# Nanobody design against a MaoC/PaaZ domain protein

A phenylalanine on a β-strand, flanked by loops and short stretches of helix, marked the binding site on the target, a MaoC/PaaZ C-terminal domain-containing protein from Bacillaceae. Every structure and effect on binding described here came from computation, not from experiment.

Target sequence: MSPTSMISHRLIFSKQDIRDYAEVSGDFNPIHLSEKDAKRMGFKACLVHGMLVMGRIGAVCRAQLGIEAFIKDYDIRFQAPVYVESPYELELEMEGHELSFHLYSKAGSSVIKGKTKINTSRMEDHHEW

Starting nanobody (VHH): EVQLVESGGGLVQAGGSLRLSCAASGSFSSILAMGWYRQAPGKQRVVVASIQDDGDPKYSNSVKGRFTISRDNAKNTVYLQMNSLKPEDTAVYYCWLYSGLSGDYWGQGTQVTVSS

Predicted complex (target, then binder):
Amino acid sequence: MSPTSMISHRLIFSKQDIRDYAEVSGDFNPIHLSEKDAKRMGFKACLVHGMLVMGRIGAVCRAQLGIEAFIKDYDIRFQAPVYVESPYELELEMEGHELSFHLYSKAGSSVIKGKTKINTSRMEDHHEW
Amino acid sequence: EVQLVESGGGLVQAGGSLRLSCAASGSFSSILAMGWYRQAPGKQRVVVASIQDDGDPKYSNSVKGRFTISRDNAKNTVYLQMNSLKPEDTAVYYCWLYSGLSGDYWGQGTQVTVSS
Repeated sequence: MSPTSMISHRLIFSKQDIRDYAEVSGDFNPIHLSEKDAKRMGFKACLVHGMLVMGRIGAVCRAQLGIEAFIKDYDIRFQAPVYVESPYELELEMEGHELSFHLYSKAGSSVIKGKTKINTSRMEDHHEW
Repeated sequence: EVQLVESGGGLVQAGGSLRLSCAASGSFSSILAMGWYRQAPGKQRVVVASIQDDGDPKYSNSVKGRFTISRDNAKNTVYLQMNSLKPEDTAVYYCWLYSGLSGDYWGQGTQVTVSS
């Protein structure tokens, strides 16, 4: 096994993504849906739901690495908001049973930093990497 | 689980001061903002002041220059110093915390009453 596997993946969360997630989750907090309310609270724009961000990271892990991402036994820090309609760069690094993920803004600032233990089902023949 | 423990409310004469405190307990390393909202009788709950992780405070126009918000990141505690209080500041004041992962947390509220 290679000692380090690193993937870079671009993420953007659309307004429609946020609307869809609000419907499914029942979380209609205006900070996600109203620019006026988000700005009144001191944010630059609407915020993406934290659990939607984590779900998208899990989906990237499955699609790119062939693994199931778990939130169990994890360290995670949101260092800045994830904004709707803004581009981000996700870096994934897997070493053994540990997945490290780091989300960066377009300007290169750290937004999310985390590690998790992963359930490594055998990577399937559908892997692209 | 996150809990918010508020203190410092009460009755004060116009022109007086109060200091509100709110300590957040629980395991959260993803606090993006803390702040204070208030709800006057018959009105909607509105933001009074907020402070983000970078320490850039925001105030509603009605309290600018009179109220000061500050944050002790090591203790996950936010403070609201309220000076030059007016009867229109009478409200229930709610502590608020926003976690990047979990969303909003609210305190139970503390009454501030400013008599003329």

Numbering ran sequentially along each chain, without an antibody scheme. Each candidate was made from, and compared with, the best design so far, called the incumbent.

## 1. Y98T/G100V

In the nanobody's CDR3, Y98 rested against target I31 and L47, while G100 grazed target G50 and F78. The candidate scored far below the incumbent. It could not be placed reliably on the target, so its contacts were unknown. Threonine may have been too short to replace the ring, or valine too bulky for the glycine's place.

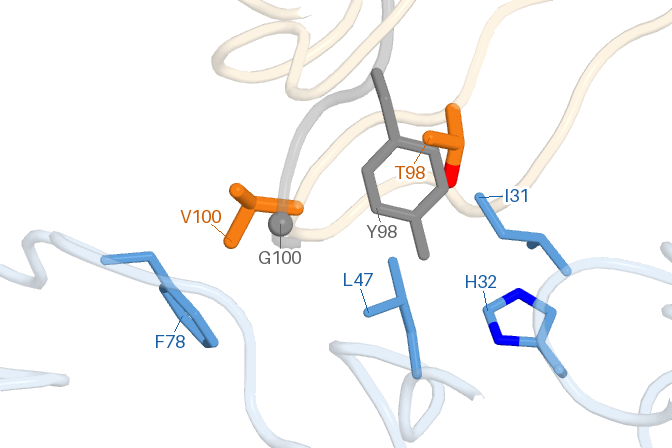
Y98T/G100V near target I31, H32, L47 and F78, with old side chains gray, new ones orange and target residues blue. Only one of the repeated predictions is pictured each time, with dashes for its possible hydrogen bonds; some don't hold up in repeat predictions, and the text doesn't count them.

## 2. G100S/L101N

The lightly contacting G100 was changed along with its neighbor L101, which lay against target M51 and F78. This was a much poorer predicted binder, with no dependable binding geometry. A polar amide would plausibly be a bad match for those two nonpolar side chains.

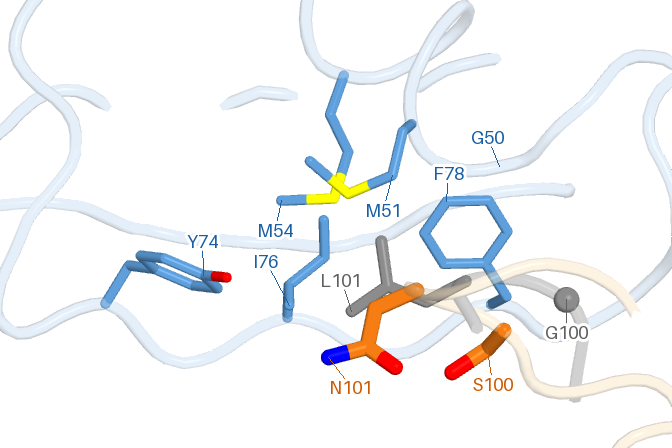
G100S/L101N with target G50, M51, M54 and F78.

## 3. L32W/L101D

Two leucines shared target F78: L32 in CDR1, which also touched target A80 and P81, and L101, which also met target M51. Replacing both was predicted to destabilize the complex severely, and no trustworthy model emerged. Burying aspartate's charge is costly, and tryptophan may not have fitted.

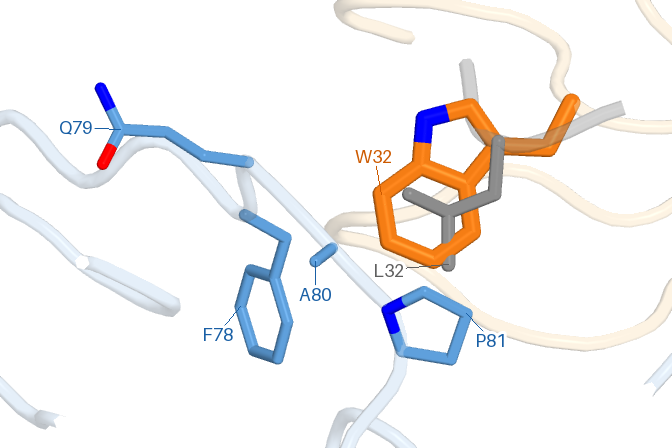
L32W beside target F78, Q79, A80 and P81.

## 4. S30N/Q52M

S30 in CDR1 touched target F78 and hydrogen-bonded to its backbone. Q52 in CDR2 bonded to the backbone of target G42 and leaned on F43. The changes were expected to reduce affinity sharply, and the binding position was uncertain. Methionine could not have reproduced glutamine's side-chain hydrogen bond, and asparagine may have crowded the strand.

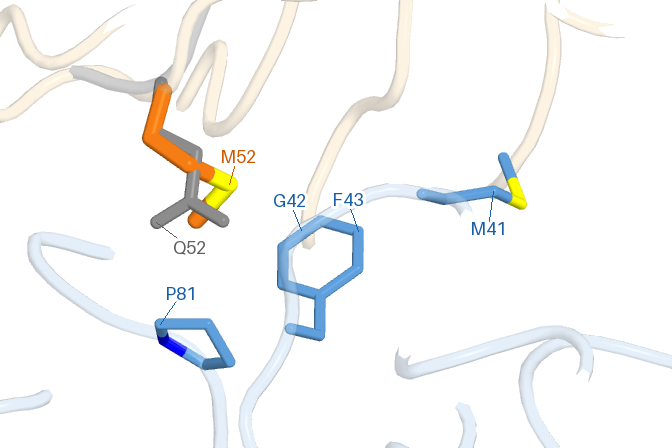
Q52M, laid onto the earlier design's pose, near target M41, G42, F43 and P81.

## 5. L32V/L101I

The leucines on either side of target F78 were exchanged for other aliphatic residues. The candidate scored below the incumbent and lacked a reliable pose. Both replacements branch closer to the backbone than leucine does, which suggested that shape mattered as well as hydrophobicity.

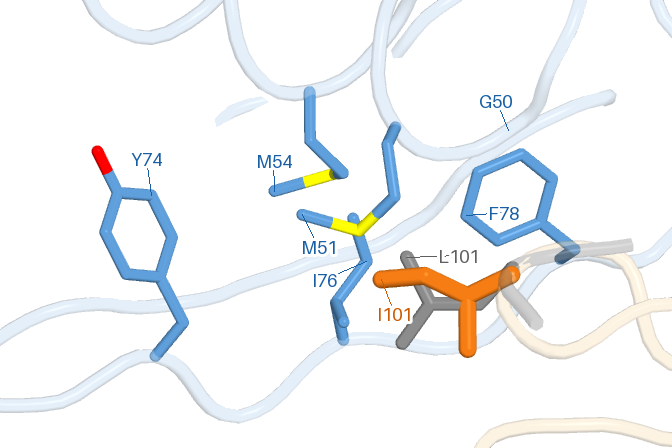
L101I among target M51, M54, I76 and F78.

## 6. S29F/L101F

S29 in CDR1 hydrogen-bonded to the backbone of target I76, and L101 contacted target M51 and F78. With phenylalanine at both positions, the design was a poorer predicted binder. Its placement was too uncertain to reveal contacts, but a missing hydroxyl or an oversized ring could have been responsible.

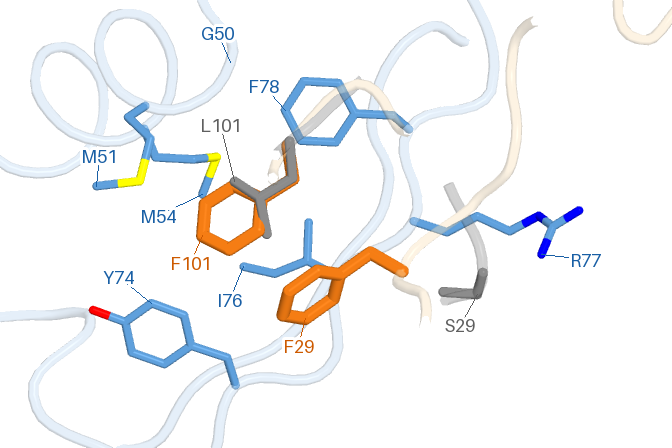
S29F/L101F near target M51, M54, I76, R77 and F78.

## 7. D53N/K58H

In CDR2, D53 only brushed target Q79, and K58 lay against target G42. The pair of changes was expected to enhance affinity greatly, and the candidate became the incumbent.

N53 hydrogen-bonded to the backbone of target Q79. H58 kept the G42 contact and added a bond to the backbone of target R40, while L101 shifted from target M51 to M54. Both new side chains can donate to backbone carbonyls, and removing lysine may have eased repulsion from target K39, R40 and K44. The two contributions could not be separated.

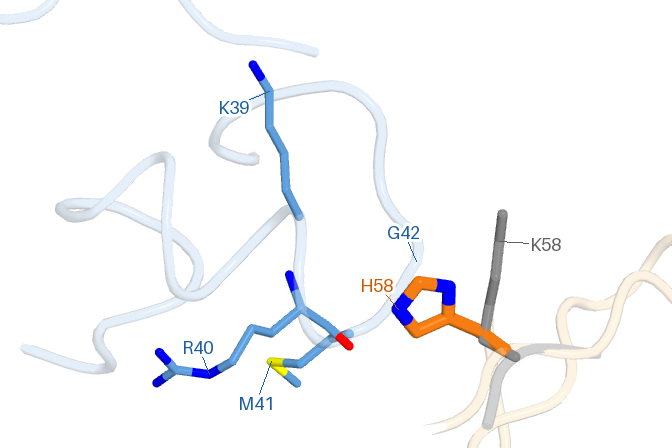
K58H beside target K39, R40, M41 and G42.

## 8. N53T/Y98W

N53 held its bond to the target Q79 backbone. In this incumbent, Y98 hydrogen-bonded to target H32 besides touching I31 and L47. The candidate scored far lower.

T53 made no lasting target contact. W98 still covered I31 and L47 but had no bond to H32, and L101 regained target M51. The loss of two hydrogen bonds was the likely cause, suggesting that aromatic bulk alone was not enough at position 98.

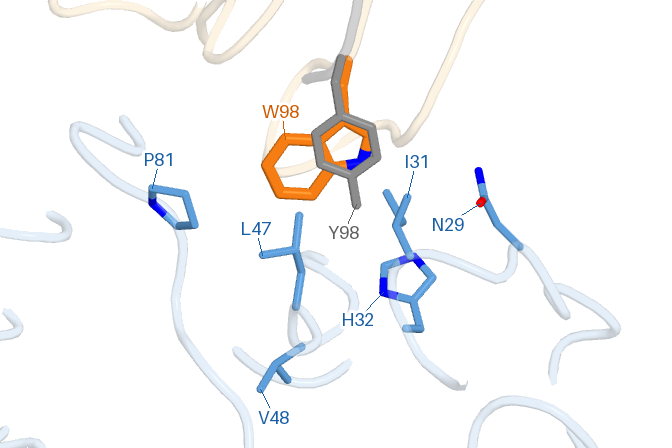
Y98W near target N29, I31, H32 and L47.

## 9. Y98S/G100L

Y98 engaged target I31, H32 and L47, and G100 skimmed target G50 and F78. A large destabilization of the complex was predicted, with no credible binding pose. Serine retained a hydroxyl but probably lacked the reach to use it, while leucine added bulk where there may have been little room.

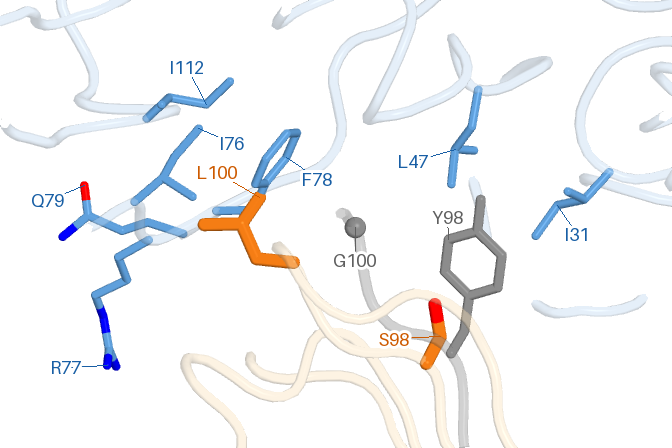
Y98S/G100L, laid onto the earlier design's pose, near target I31, L47, I76 and F78.

## 10. S99D/S102T

Neither of these CDR3 serines had a persistent contact with the target. The candidate was a better predicted binder and replaced the incumbent.

D99 and T102 also stayed clear of the target. Between them, however, L101 regained its contact with target M51 and formed a main-chain hydrogen bond with it. The changes may have acted indirectly, by adjusting the shape of the loop.

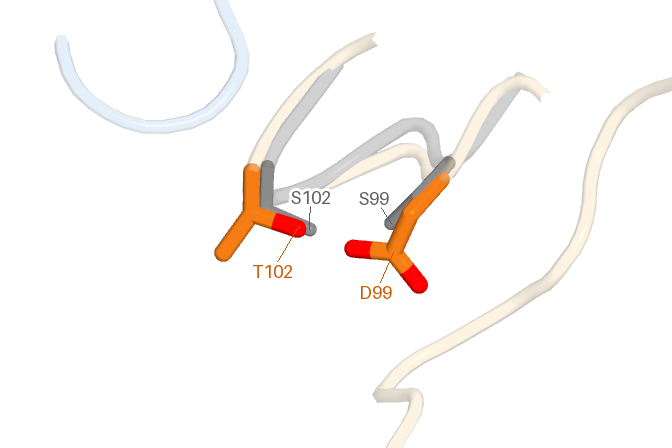
S99D/S102T, with no target residue close enough to be drawn.

## 11. S30G/S50D

S30 touched target F78 and bonded to its backbone, while S50 in CDR2 bonded to the backbone of target M41. These changes were expected to reduce affinity.

G30 merely grazed target R77 and F78, though binder S29 gained a main-chain bond to F78 and L101 reached target G50. D50 lost the bond to target M41, and framework V47 lost a contact it had made with that residue. Aspartate normally cannot donate to a backbone carbonyl, which may explain the lost bond at position 50.

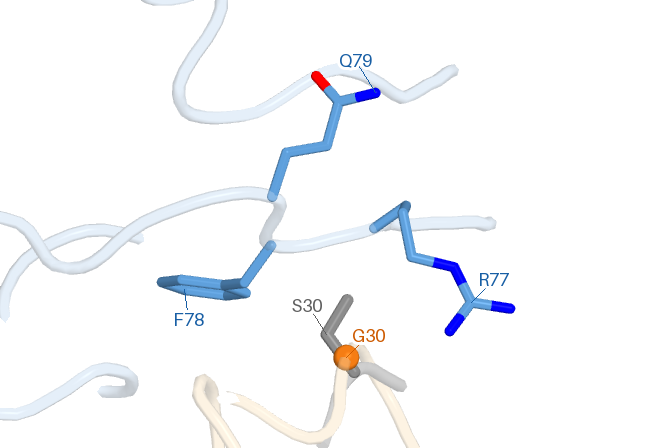
S30G alongside target R77, F78 and Q79.

## 12. L32I/S50E

L32 sat against target F78, A80 and P81, and S50 supplied the bond to the target M41 backbone. The candidate scored below the incumbent.

I32 kept all three contacts and added target Q79, but E50 only brushed target M41 and G42. L101 lost target M54 and its main-chain bond to M51. New contacts from binder S29, A33 and L101, to target I76, F43 and G50 respectively, apparently did not compensate. A carboxylate again seemed a poor substitute for the serine.

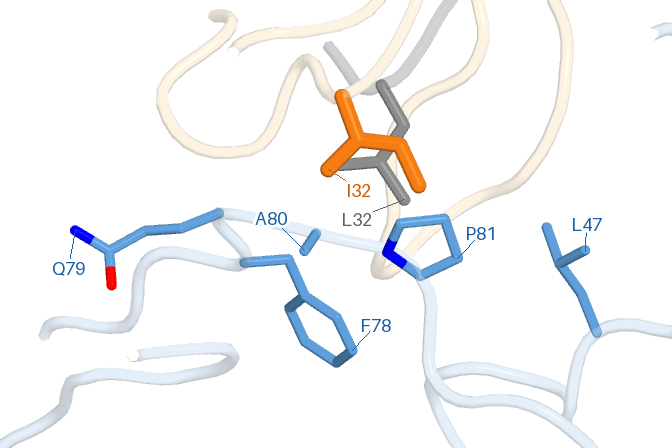
L32I near target L47, F78, Q79, A80 and P81.

## 13. Y98S/G100Y

Y98 now rested on target H32 and L47, and G100 remained just within reach of target G50 and F78. Moving the tyrosine two places along the loop gave a far poorer predicted binder. No reliable pose was found, and a ring at position 100 presumably could not stand in for the one removed.

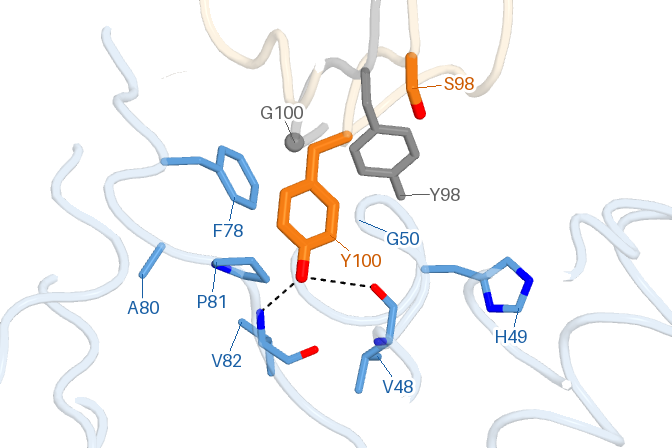
Y98S/G100Y near target H49, G50, F78 and P81.

## 14. S50G/G100D

S50 bonded to the target M41 backbone, and G100 lightly touched target G50 and F78. The changes were predicted to destabilize the complex strongly, leaving the binding geometry unresolved. Y98 and L101 were both intact, so the cost probably came from the missing hydroxyl, a charge beside F78, or both.

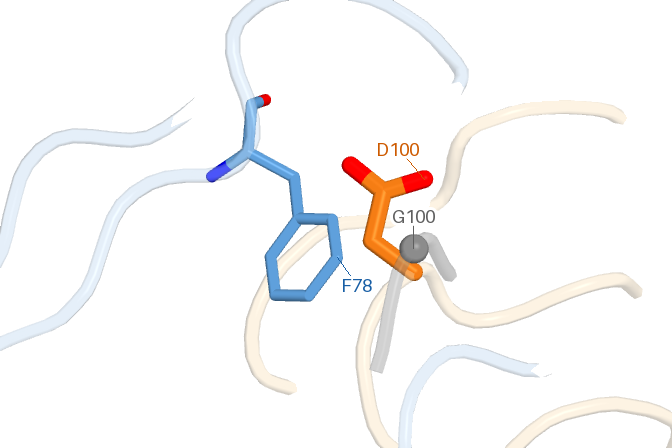
G100D beside target F78.

## 15. Y98Q/G100E

Y98, against target H32 and L47, was changed together with G100, at the edge of target G50 and F78. The candidate scored far below the incumbent and could not be positioned with confidence. Glutamine offered no aromatic face, and glutamate joined the other side chains that may have crowded position 100.

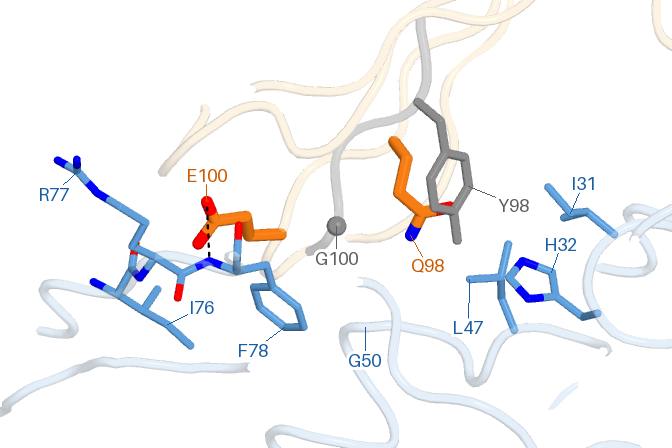
Y98Q/G100E among target I31, H32, L47, G50 and F78.

## 16. S30G/Q52R

S30 still contacted target F78 and bonded to its backbone, whereas Q52 now only leaned on target F43. This pair was predicted to stabilize the complex, and it was carried forward.

R52 kept the F43 contact and bonded to the backbone of target G42, despite the like charge of target K44 nearby. G30 hardly met F78, but binder S29 again formed a main-chain bond to it. Binder L32 and A33 gained contacts with F43. In exchange, framework Y37 and V47 lost target M41, and L101 lost its main-chain bond to target M51.

Arginine's long hydrogen-bond donor plausibly suited this loop. S30G had also appeared in candidate 11, so its effect alone remained unknown.

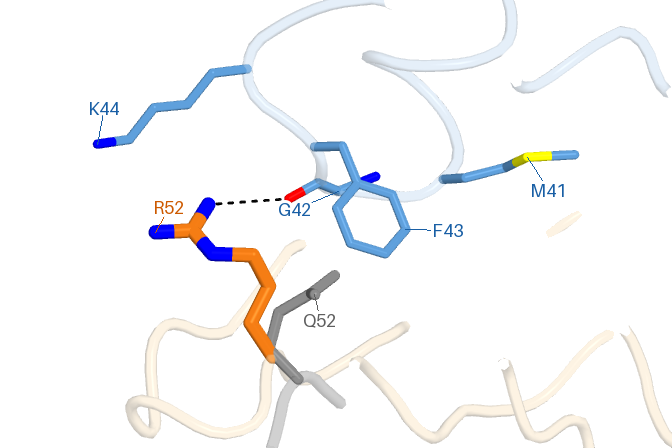
Q52R with target M41, G42, F43 and K44.

## The final design

Candidate 16 was the best overall, combining S30G/Q52R/D53N/K58H/S99D/S102T. It scored far above the starting nanobody, and its interface was modelled with confidence.

Final sequence: EVQLVESGGGLVQAGGSLRLSCAASGSFSGILAMGWYRQAPGKQRVVVASIRNDGDPHYSNSVKGRFTISRDNAKNTVYLQMNSLKPEDTAVYYCWLYDGLTGDYWGQGTQVTVSS

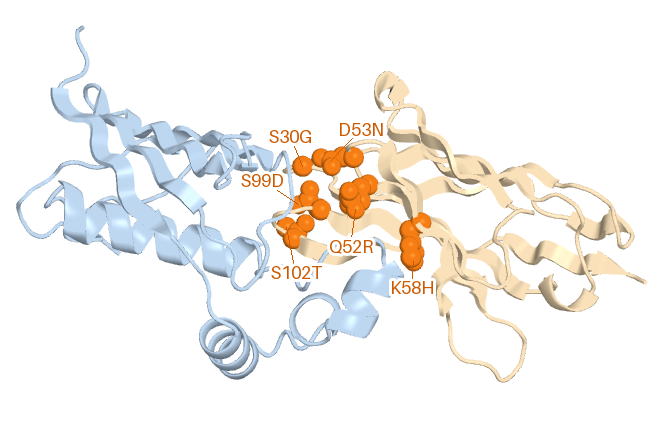
The final complex, with the target pale blue, the binder pale orange and side chains that differ from the start as orange spheres.

## What this target wanted

The predictions favored a hydrophobic center around target F78. Leucine at binder position 32 covered target F43, F78, A80 and P81, and leucine at 101 met target G50, M51 and F78. Tyrosine at 98 supplied a ring for target I31 and L47 and a hydrogen bond to H32. Glycine was preferred at 100.

Around that center, the models favored hydrogen bonds to the target backbone: binder S50 to M41, R52 to G42, N53 to Q79, H58 to K39 and R40, and the main chain of S29 to F78. Binder D104 kept its bond to target N29, although that position was never varied.

The changes to avoid, by these predictions, were a side chain at binder position 100, an acid or glycine at 50, and replacement of L32, Y98 or L101, even with similar residues. Because every candidate carried two changes, these preferences were inferred from recurring patterns and were not isolated effects.